Student: The target is a DUF4878 domain-containing protein from an unclassified Chryseobacterium, possibly just one domain of it: MSCQKKENNSNNEPLIAVIKLNSAEEIKNFKEALNYLDVDKVYSKYSKPLGITPEEYWKELVNTSYQFSRDKKFTNVFKYYDYNIITEKKDENECLINFIPYKNGLKSVTYTLNFKDGKWKIINIDYMP

The starting binder is a nanobody: QVKLQQSGGGLVQPGGSLRLSCAASESLLGLTLDGWYRQAPGNQRELVATINVLGSTTYADSVKGRFTISRDNAKNTVYLQMNNLEPGDTAVYYCNLIHVDLENVIREYWGQGTQVTVSS

In silico complex, binder last:
């Protein structure tokens, strides 16, 4: 079920937050990205085993994912049209957005968003086989 | 499928130097923490040194100033330069790699171990 069924949510605010996060990361605008991301909640479990902060992990992950090199490695750009996008309301303040691929070789991605202080923020990102 | 291959080690006199190497069988996408551990007979395995993705290092108090951990990303290899070796440094040394890939999967790898013996 969609998290947004009313007229005032025609812009799909949780999905828009995901899009804006990914767009900000692509250009490495980390300040803008923090409007849509709870970096501690999403990345603390990955940063701890590496001995760095969640923000340090996040910035290195983004830099690694979107770098160009003389080896002609590609940036990892998220292509929304490759996915069936399914929104699931968990409660009044929590929403899941599931990206289910149309193609073999792509993994499902689920964003968990929390609504607080008038805005939706990503609090978890899961990749599934 | 990632394999850590250790090299270096051997027998050395007190005050001598050795360099241990730990090569990963392939380049890993994502972020890593590399480390060296050691285990003497009858003792628990102990942390010797780490180096993280930002280049920040840690050392056990017993090796500070004598040992240096470093990484060559082009060769997928981590080194432990050991100077002013003492008999108390005698142990099997193991490299360790914690890897978080681009999909946030955490894996841990260990090398096979190499013997370092410091005796006159």
């Amino acid at each position: 079920m969609s998290c947004q069924k009313k007229e005032n949510n025609s812009n799909n605010e949780p999905l828009i937050a995901v899009i804006k996060l990914n767009s900000a990361e692509e250009i490495k605008n980390f300040k803008e990205a923090l409007n849509y991301l709870d970096v501690d909640k999403v990345y603390s479990k990955y940063s701890k085993p590496l001995g760095i902060t969640p923000e340090e992990y996040w910035k290195e992950l983004v830099n690694t994912s979107y770098q160009f090199s003389r080896d002609k490695k590609f940036t990892n750009v998220f292509k929304y049209y490759d996915y069936n996008i399914i929104t699931e309301k968990k409660d009044e303040n929590e929403c899941l957005i599931n990206f289910i691929p149309y193609k073999n070789g792509l993994k499902s991605v689920t964003y968990t968003l929390n609504f607080k202080d008038g805005k939706w923020k990503i609090i978890n990102i899961d990749y599934m086989p | 499928q990632v394999k850590l291959q250790q090299s270096g080690g051997g027998l050395v006199q007190p005050g001598g130097s050795l360099r241990l190497s730990c090569a990963a069988s392939e380049s890993l996408l994502g972020l890593t923490l590399d480390g060296w551990y050691r285990q003497a007979p009858g003792n628990q395995r102990e942390l010797v040194a780490t180096i993280n993705v930002l280049g920040s290092t840690t050392y056990a108090d017993s090796v500070k100033g004598r040992f240096t951990i470093s990484r060559d990303n082009a060769k997928n290899t981590v080194y432990l330069q050991m100077n002013n070796l003492e008999p108390g440094d005698t142990a099997v040394y193991y490299c360790n790699l914690i890897h978080v890939d681009l999909e946030n999967v955490i894996r841990e790898y260990w090398g096979q171990g190499t013997q370092v013996t410091v005796s006159s």

Where do they meet?

Tutor: Mostly on the target's helices. With each chain numbered sequentially, not by an antibody scheme, the binder's CDR1 puts L31 against target L50, Y57, E60 and L61, and L33 against target L50. In CDR2, N52 and L54 meet I52 in a target loop. In CDR3, V100, N104 and I106 gather around target Y46, while E103 pairs with target K107. All effects on binding here are estimated from computed structures, and none has been tested experimentally. Each round is compared with the reference, the best design so far.

Student: What does the first mutation, L31I, do?

Tutor: The leucine lies against target L50, Y57, E60 and L61. Isoleucine ranks better, so L31I enters the reference. It touches the same four residues, but elsewhere binder N52 gains a hydrogen bond to the target's G51 backbone, and binder L102 meets target T64. Moving the side chain's branch closer to the backbone may let the neighboring loops settle differently.

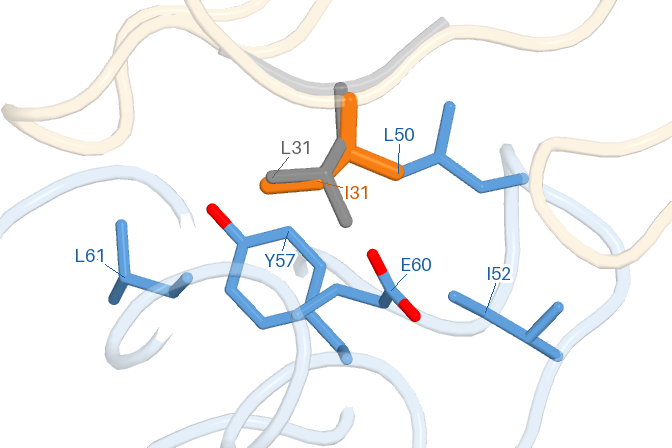
L31I with target L50, I52, Y57, E60 and L61, showing the old side chain in gray, the new one in orange and target residues in blue. Dashes in these pictures mark polar contacts in a single prediction; the text goes by what most predictions agree on, which may be fewer bonds.

Student: And I98T, in CDR3?

Tutor: I98 rests on target L50. The mutant ranks about the same, and the reference keeps isoleucine. Threonine still reaches L50, which suggests that a smaller, more polar side chain can supply this contact.

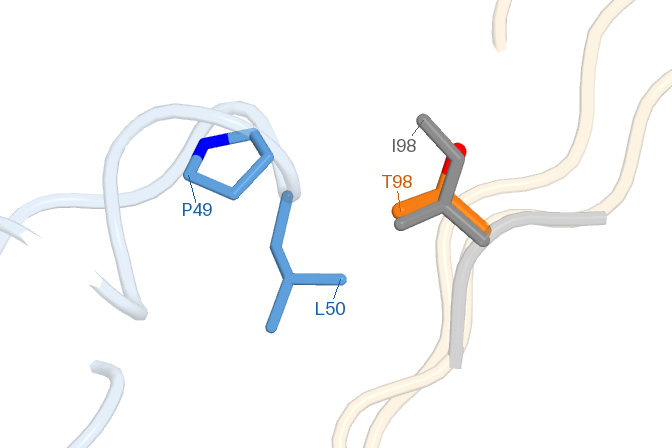
I98T beside target P49 and L50.

Student: What happens with L54Y in CDR2?

Tutor: L54 touches target I52, E56 and E60. Tyrosine is predicted to impair binding, so leucine stays. The ring keeps I52 and E56, and the tyrosine hydrogen-bonds to the E56 backbone, but the E60 contact goes. The new bond apparently does not make up for a poorer fit.

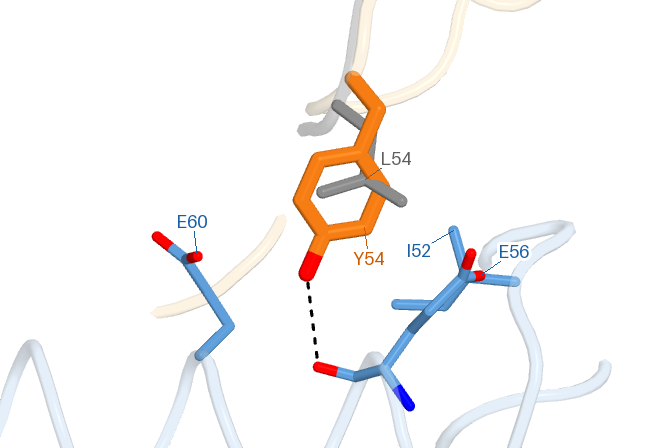
L54Y with target I52, E56 and E60.

Student: How does L33F fare in CDR1?

Tutor: L33 has one partner, target L50. With phenylalanine the design ranks far worse and is set aside. It cannot be placed on the target with confidence, so there are no new contacts to interpret. The ring may be too bulky, but that is a guess.

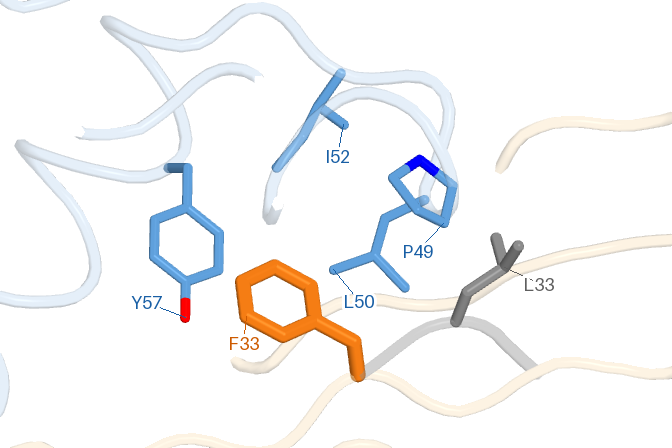
L33F near target P49, L50, I52 and Y57.

Student: What about L54G?

Tutor: This removes the side chain spanning target I52, E56 and E60. The modelled interaction gets much weaker, and L54 remains. Glycine makes no lasting contact, and binder N52 loses both its hydrogen bond to target G51 and its contact with target I52. The leucine may help hold its neighbor in place, though glycine's flexibility could also unsettle the loop.

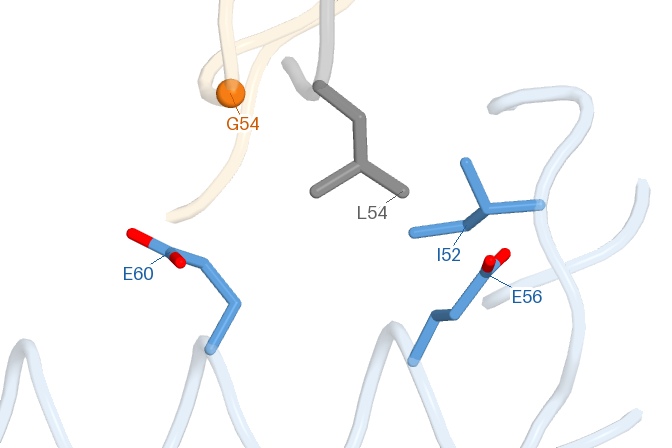
L54G alongside target I52, E56 and E60.

Student: And L54A, at the same position?

Tutor: Again the leucine's contacts with target I52, E56 and E60 are at stake. Alanine also ranks far worse and is not kept. It finds no stable partner, and binder N52 again loses its bond to target G51. Since alanine lacks glycine's unusual backbone freedom, the missing bulk is the likelier cause in both cases.

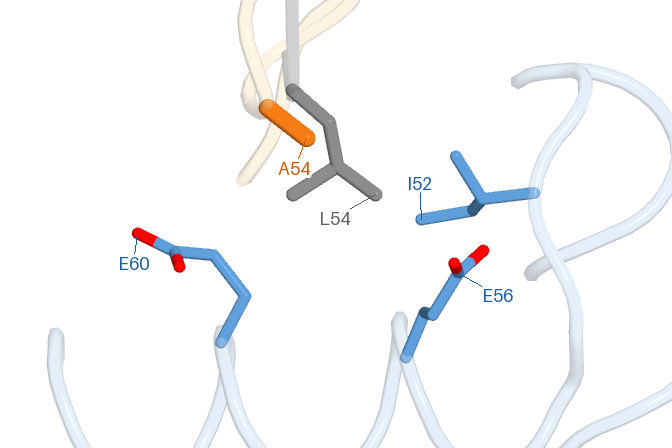
L54A facing target I52, E56 and E60.

Student: What comes of E103M in CDR3?

Tutor: In the reference, E103 touches target F74, K107 and Y127 and forms a salt bridge with K107. Predicted binding is essentially unchanged, so glutamate stays. Methionine gives up the bridge and lies against target L106 and Y127. Nonpolar contact may compensate, or the bridge may be worth little, as is common when water competes for the charges.

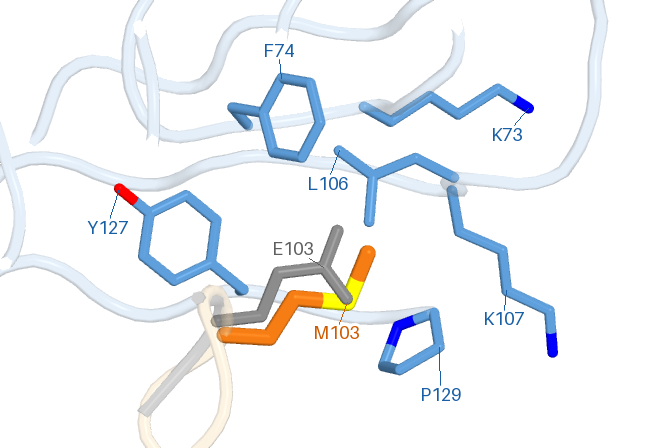
E103M among target K73, F74, L106, K107, Y127 and P129.

Student: How does I31V compare?

Tutor: I31 contacts target L50, Y57, E60 and L61. Valine ranks about level with it, leaving the reference as it is. One carbon smaller, it keeps the first three partners and loses L61, so that contact seems dispensable.

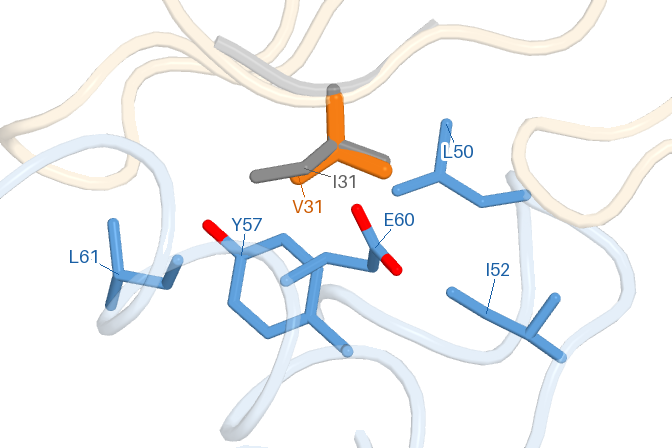
I31V with target L50, I52, Y57, E60 and L61.

Student: What does L33I do?

Tutor: It swaps the leucine on target L50 for an isomer. This is predicted to impair binding severely, and it is dropped. As with phenylalanine, no reliable bound arrangement emerges, so contacts cannot explain the result. Because the size is unchanged, the trouble may be branching next to the backbone.

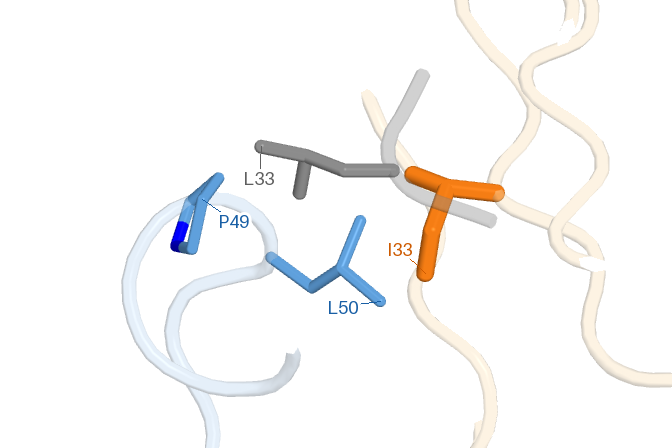
L33I next to target P49 and L50.

Student: Next is L29W, also in CDR1. How does it rank?

Tutor: L29 leans on target F68 in the reference. Tryptophan ranks worse, so leucine is retained. The new side chain also meets F68, and the contacts show no clear cause. Its large ring system may be harder to accommodate, and it picks up no additional partner.

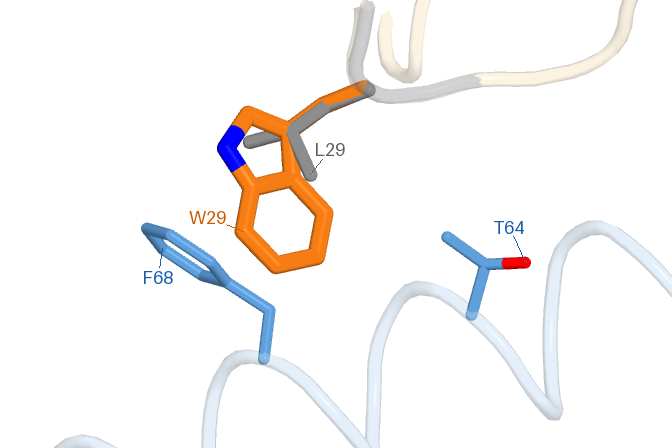
L29W near target T64 and F68.

Student: And N104L in CDR3?

Tutor: N104 touches target Y46 and hydrogen-bonds to target Y57. The modelled interaction gets stronger, and N104L joins L31I in the reference. Leucine loses the hydrogen bond but nestles among four target tyrosines, Y43, Y46, Y57 and Y127. Their rings offer broad nonpolar surfaces, and covering them is probably worth more than one polar bond that water can also supply.

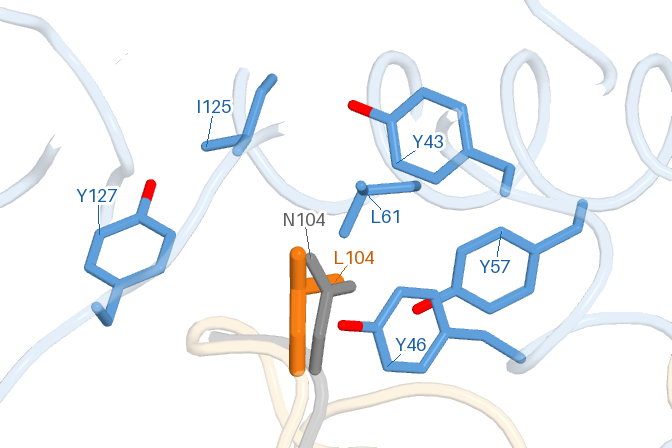
N104L among target Y43, Y46, Y57, L61, I125 and Y127.

Student: Against that reference, what does I31Y do?

Tutor: I31 still sits against target L50, Y57, E60 and L61. Tyrosine ranks far worse and is discarded. It keeps those partners, adds target I52 and hydrogen-bonds to the backbone of Y57, E60 and L61. However, binder N52 and V53 both lose target I52, and binder V100 loses target L50. The ring seems to win its own contacts by pushing other loops away.

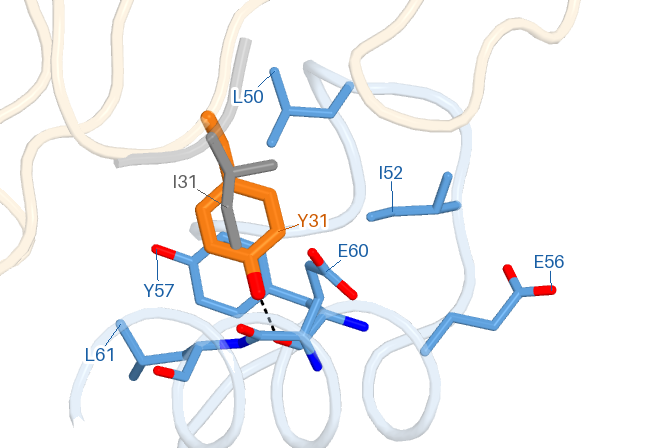
I31Y with target L50, I52, E56, Y57, E60 and L61.

Student: What about L29V?

Tutor: In the current reference, L29 has no consistent contact with the target. Valine makes no appreciable difference to the ranking, so L29 stays. It does touch target F68, but that contact comes and goes between models and probably contributes little.

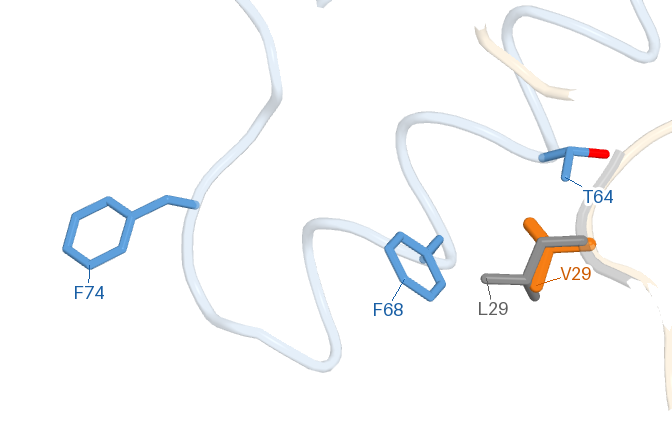
L29V beside target T64, F68 and F74.

Student: How does V53F in CDR2 turn out?

Tutor: V53 rests against target I52. Phenylalanine is predicted to impair binding greatly, and valine is kept. The ring holds on to I52 and reaches target E60, while binder L54 loses E60. It may be crowding that leucine, which has tolerated none of the replacements tried.

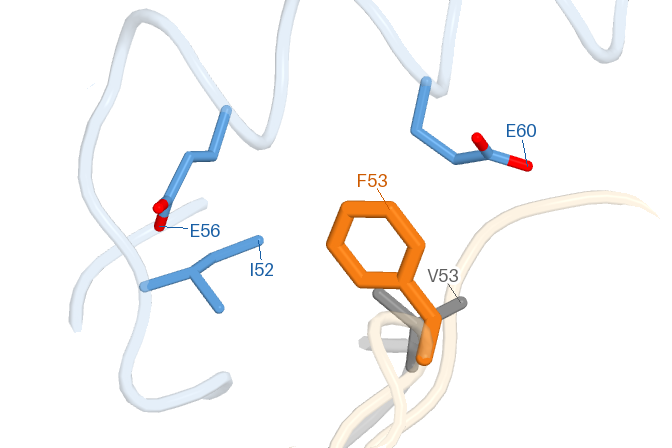
V53F with target I52, E56 and E60.

Student: What happens with I31N?

Tutor: This puts a polar side chain where isoleucine meets target L50, Y57, E60 and L61. The modelled interaction is about as strong as before, and I31 remains. Asparagine touches only Y57 and hydrogen-bonds to its backbone, which may offset the lost packing. Taken together, the variants suggest that a compact fit matters more here than being nonpolar.

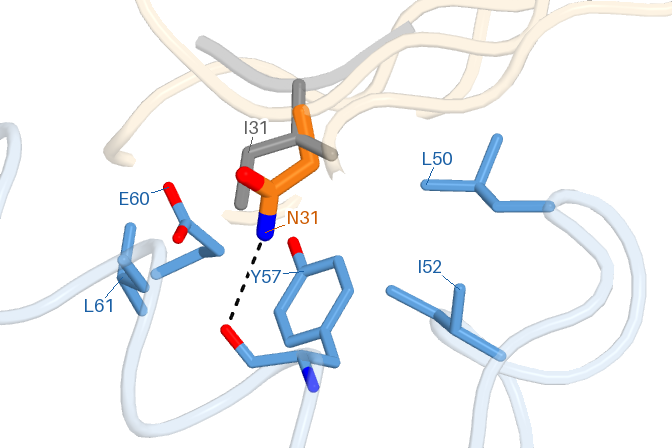
I31N near target L50, I52, Y57, E60 and L61.

Student: And L33K?

Tutor: L33 still touches only target L50. Lysine is predicted to improve binding and becomes part of the reference. It keeps L50 and adds a hydrogen bond to the backbone of target P49, which binder I98 now touches too. Its flexible, unbranched chain can plausibly lie along L50 and bring its amino group to a backbone carbonyl, something leucine, isoleucine and phenylalanine cannot do. Those last two were tried before N104L, though, so the backgrounds differ.

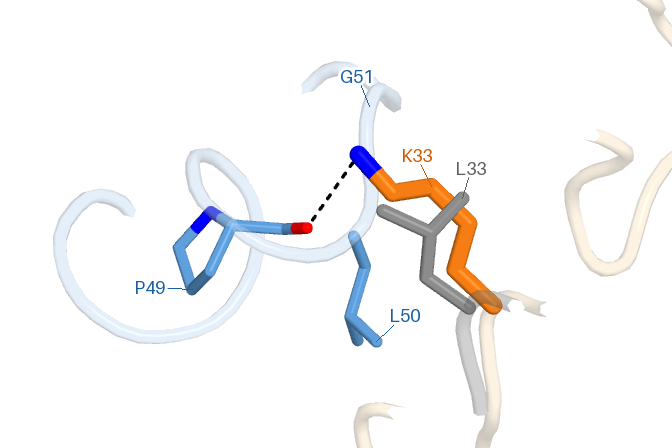
L33K beside target P49, L50 and G51.

Student: Which design is best overall?

Tutor: L31I/L33K/N104L, which ranks far better than the start and has a confidently predicted interface. Its sequence is: QVKLQQSGGGLVQPGGSLRLSCAASESLLGITKDGWYRQAPGNQRELVATINVLGSTTYADSVKGRFTISRDNAKNTVYLQMNNLEPGDTAVYYCNLIHVDLELVIREYWGQGTQVTVSS

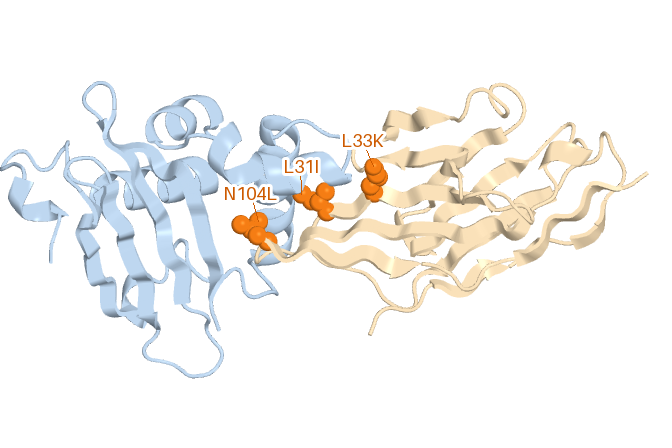
The whole final complex, with the target in pale blue, the binder in pale orange and the L31I/L33K/N104L side chains as orange spheres.

Student: So what does this target want from a binder?

Tutor: The predictions favor snug, mostly aliphatic side chains over the target's Y46, L50, I52 and Y57, supported by hydrogen bonds to its backbone. In the binder's CDR1, that means a compact residue at 31, with valine and asparagine about matching isoleucine, and lysine at 33 reaching target P49. In CDR2 they favor valine at 53 and leucine at 54, beside the N52 that bonds to target G51. In CDR3 they favor leucine at 104 among the target's tyrosines. Binder V100 and I106 also line the interface, but like N52 they have not been varied.

Binder positions 29, 98 and 103 accept valine, threonine and methionine respectively, without predicted gain. The models argue against shrinking 54 to alanine or glycine, against isoleucine at 33, and against the aromatic residues tried at 29, 31, 33, 53 and 54, especially where a ring gains contacts at its neighbors' expense.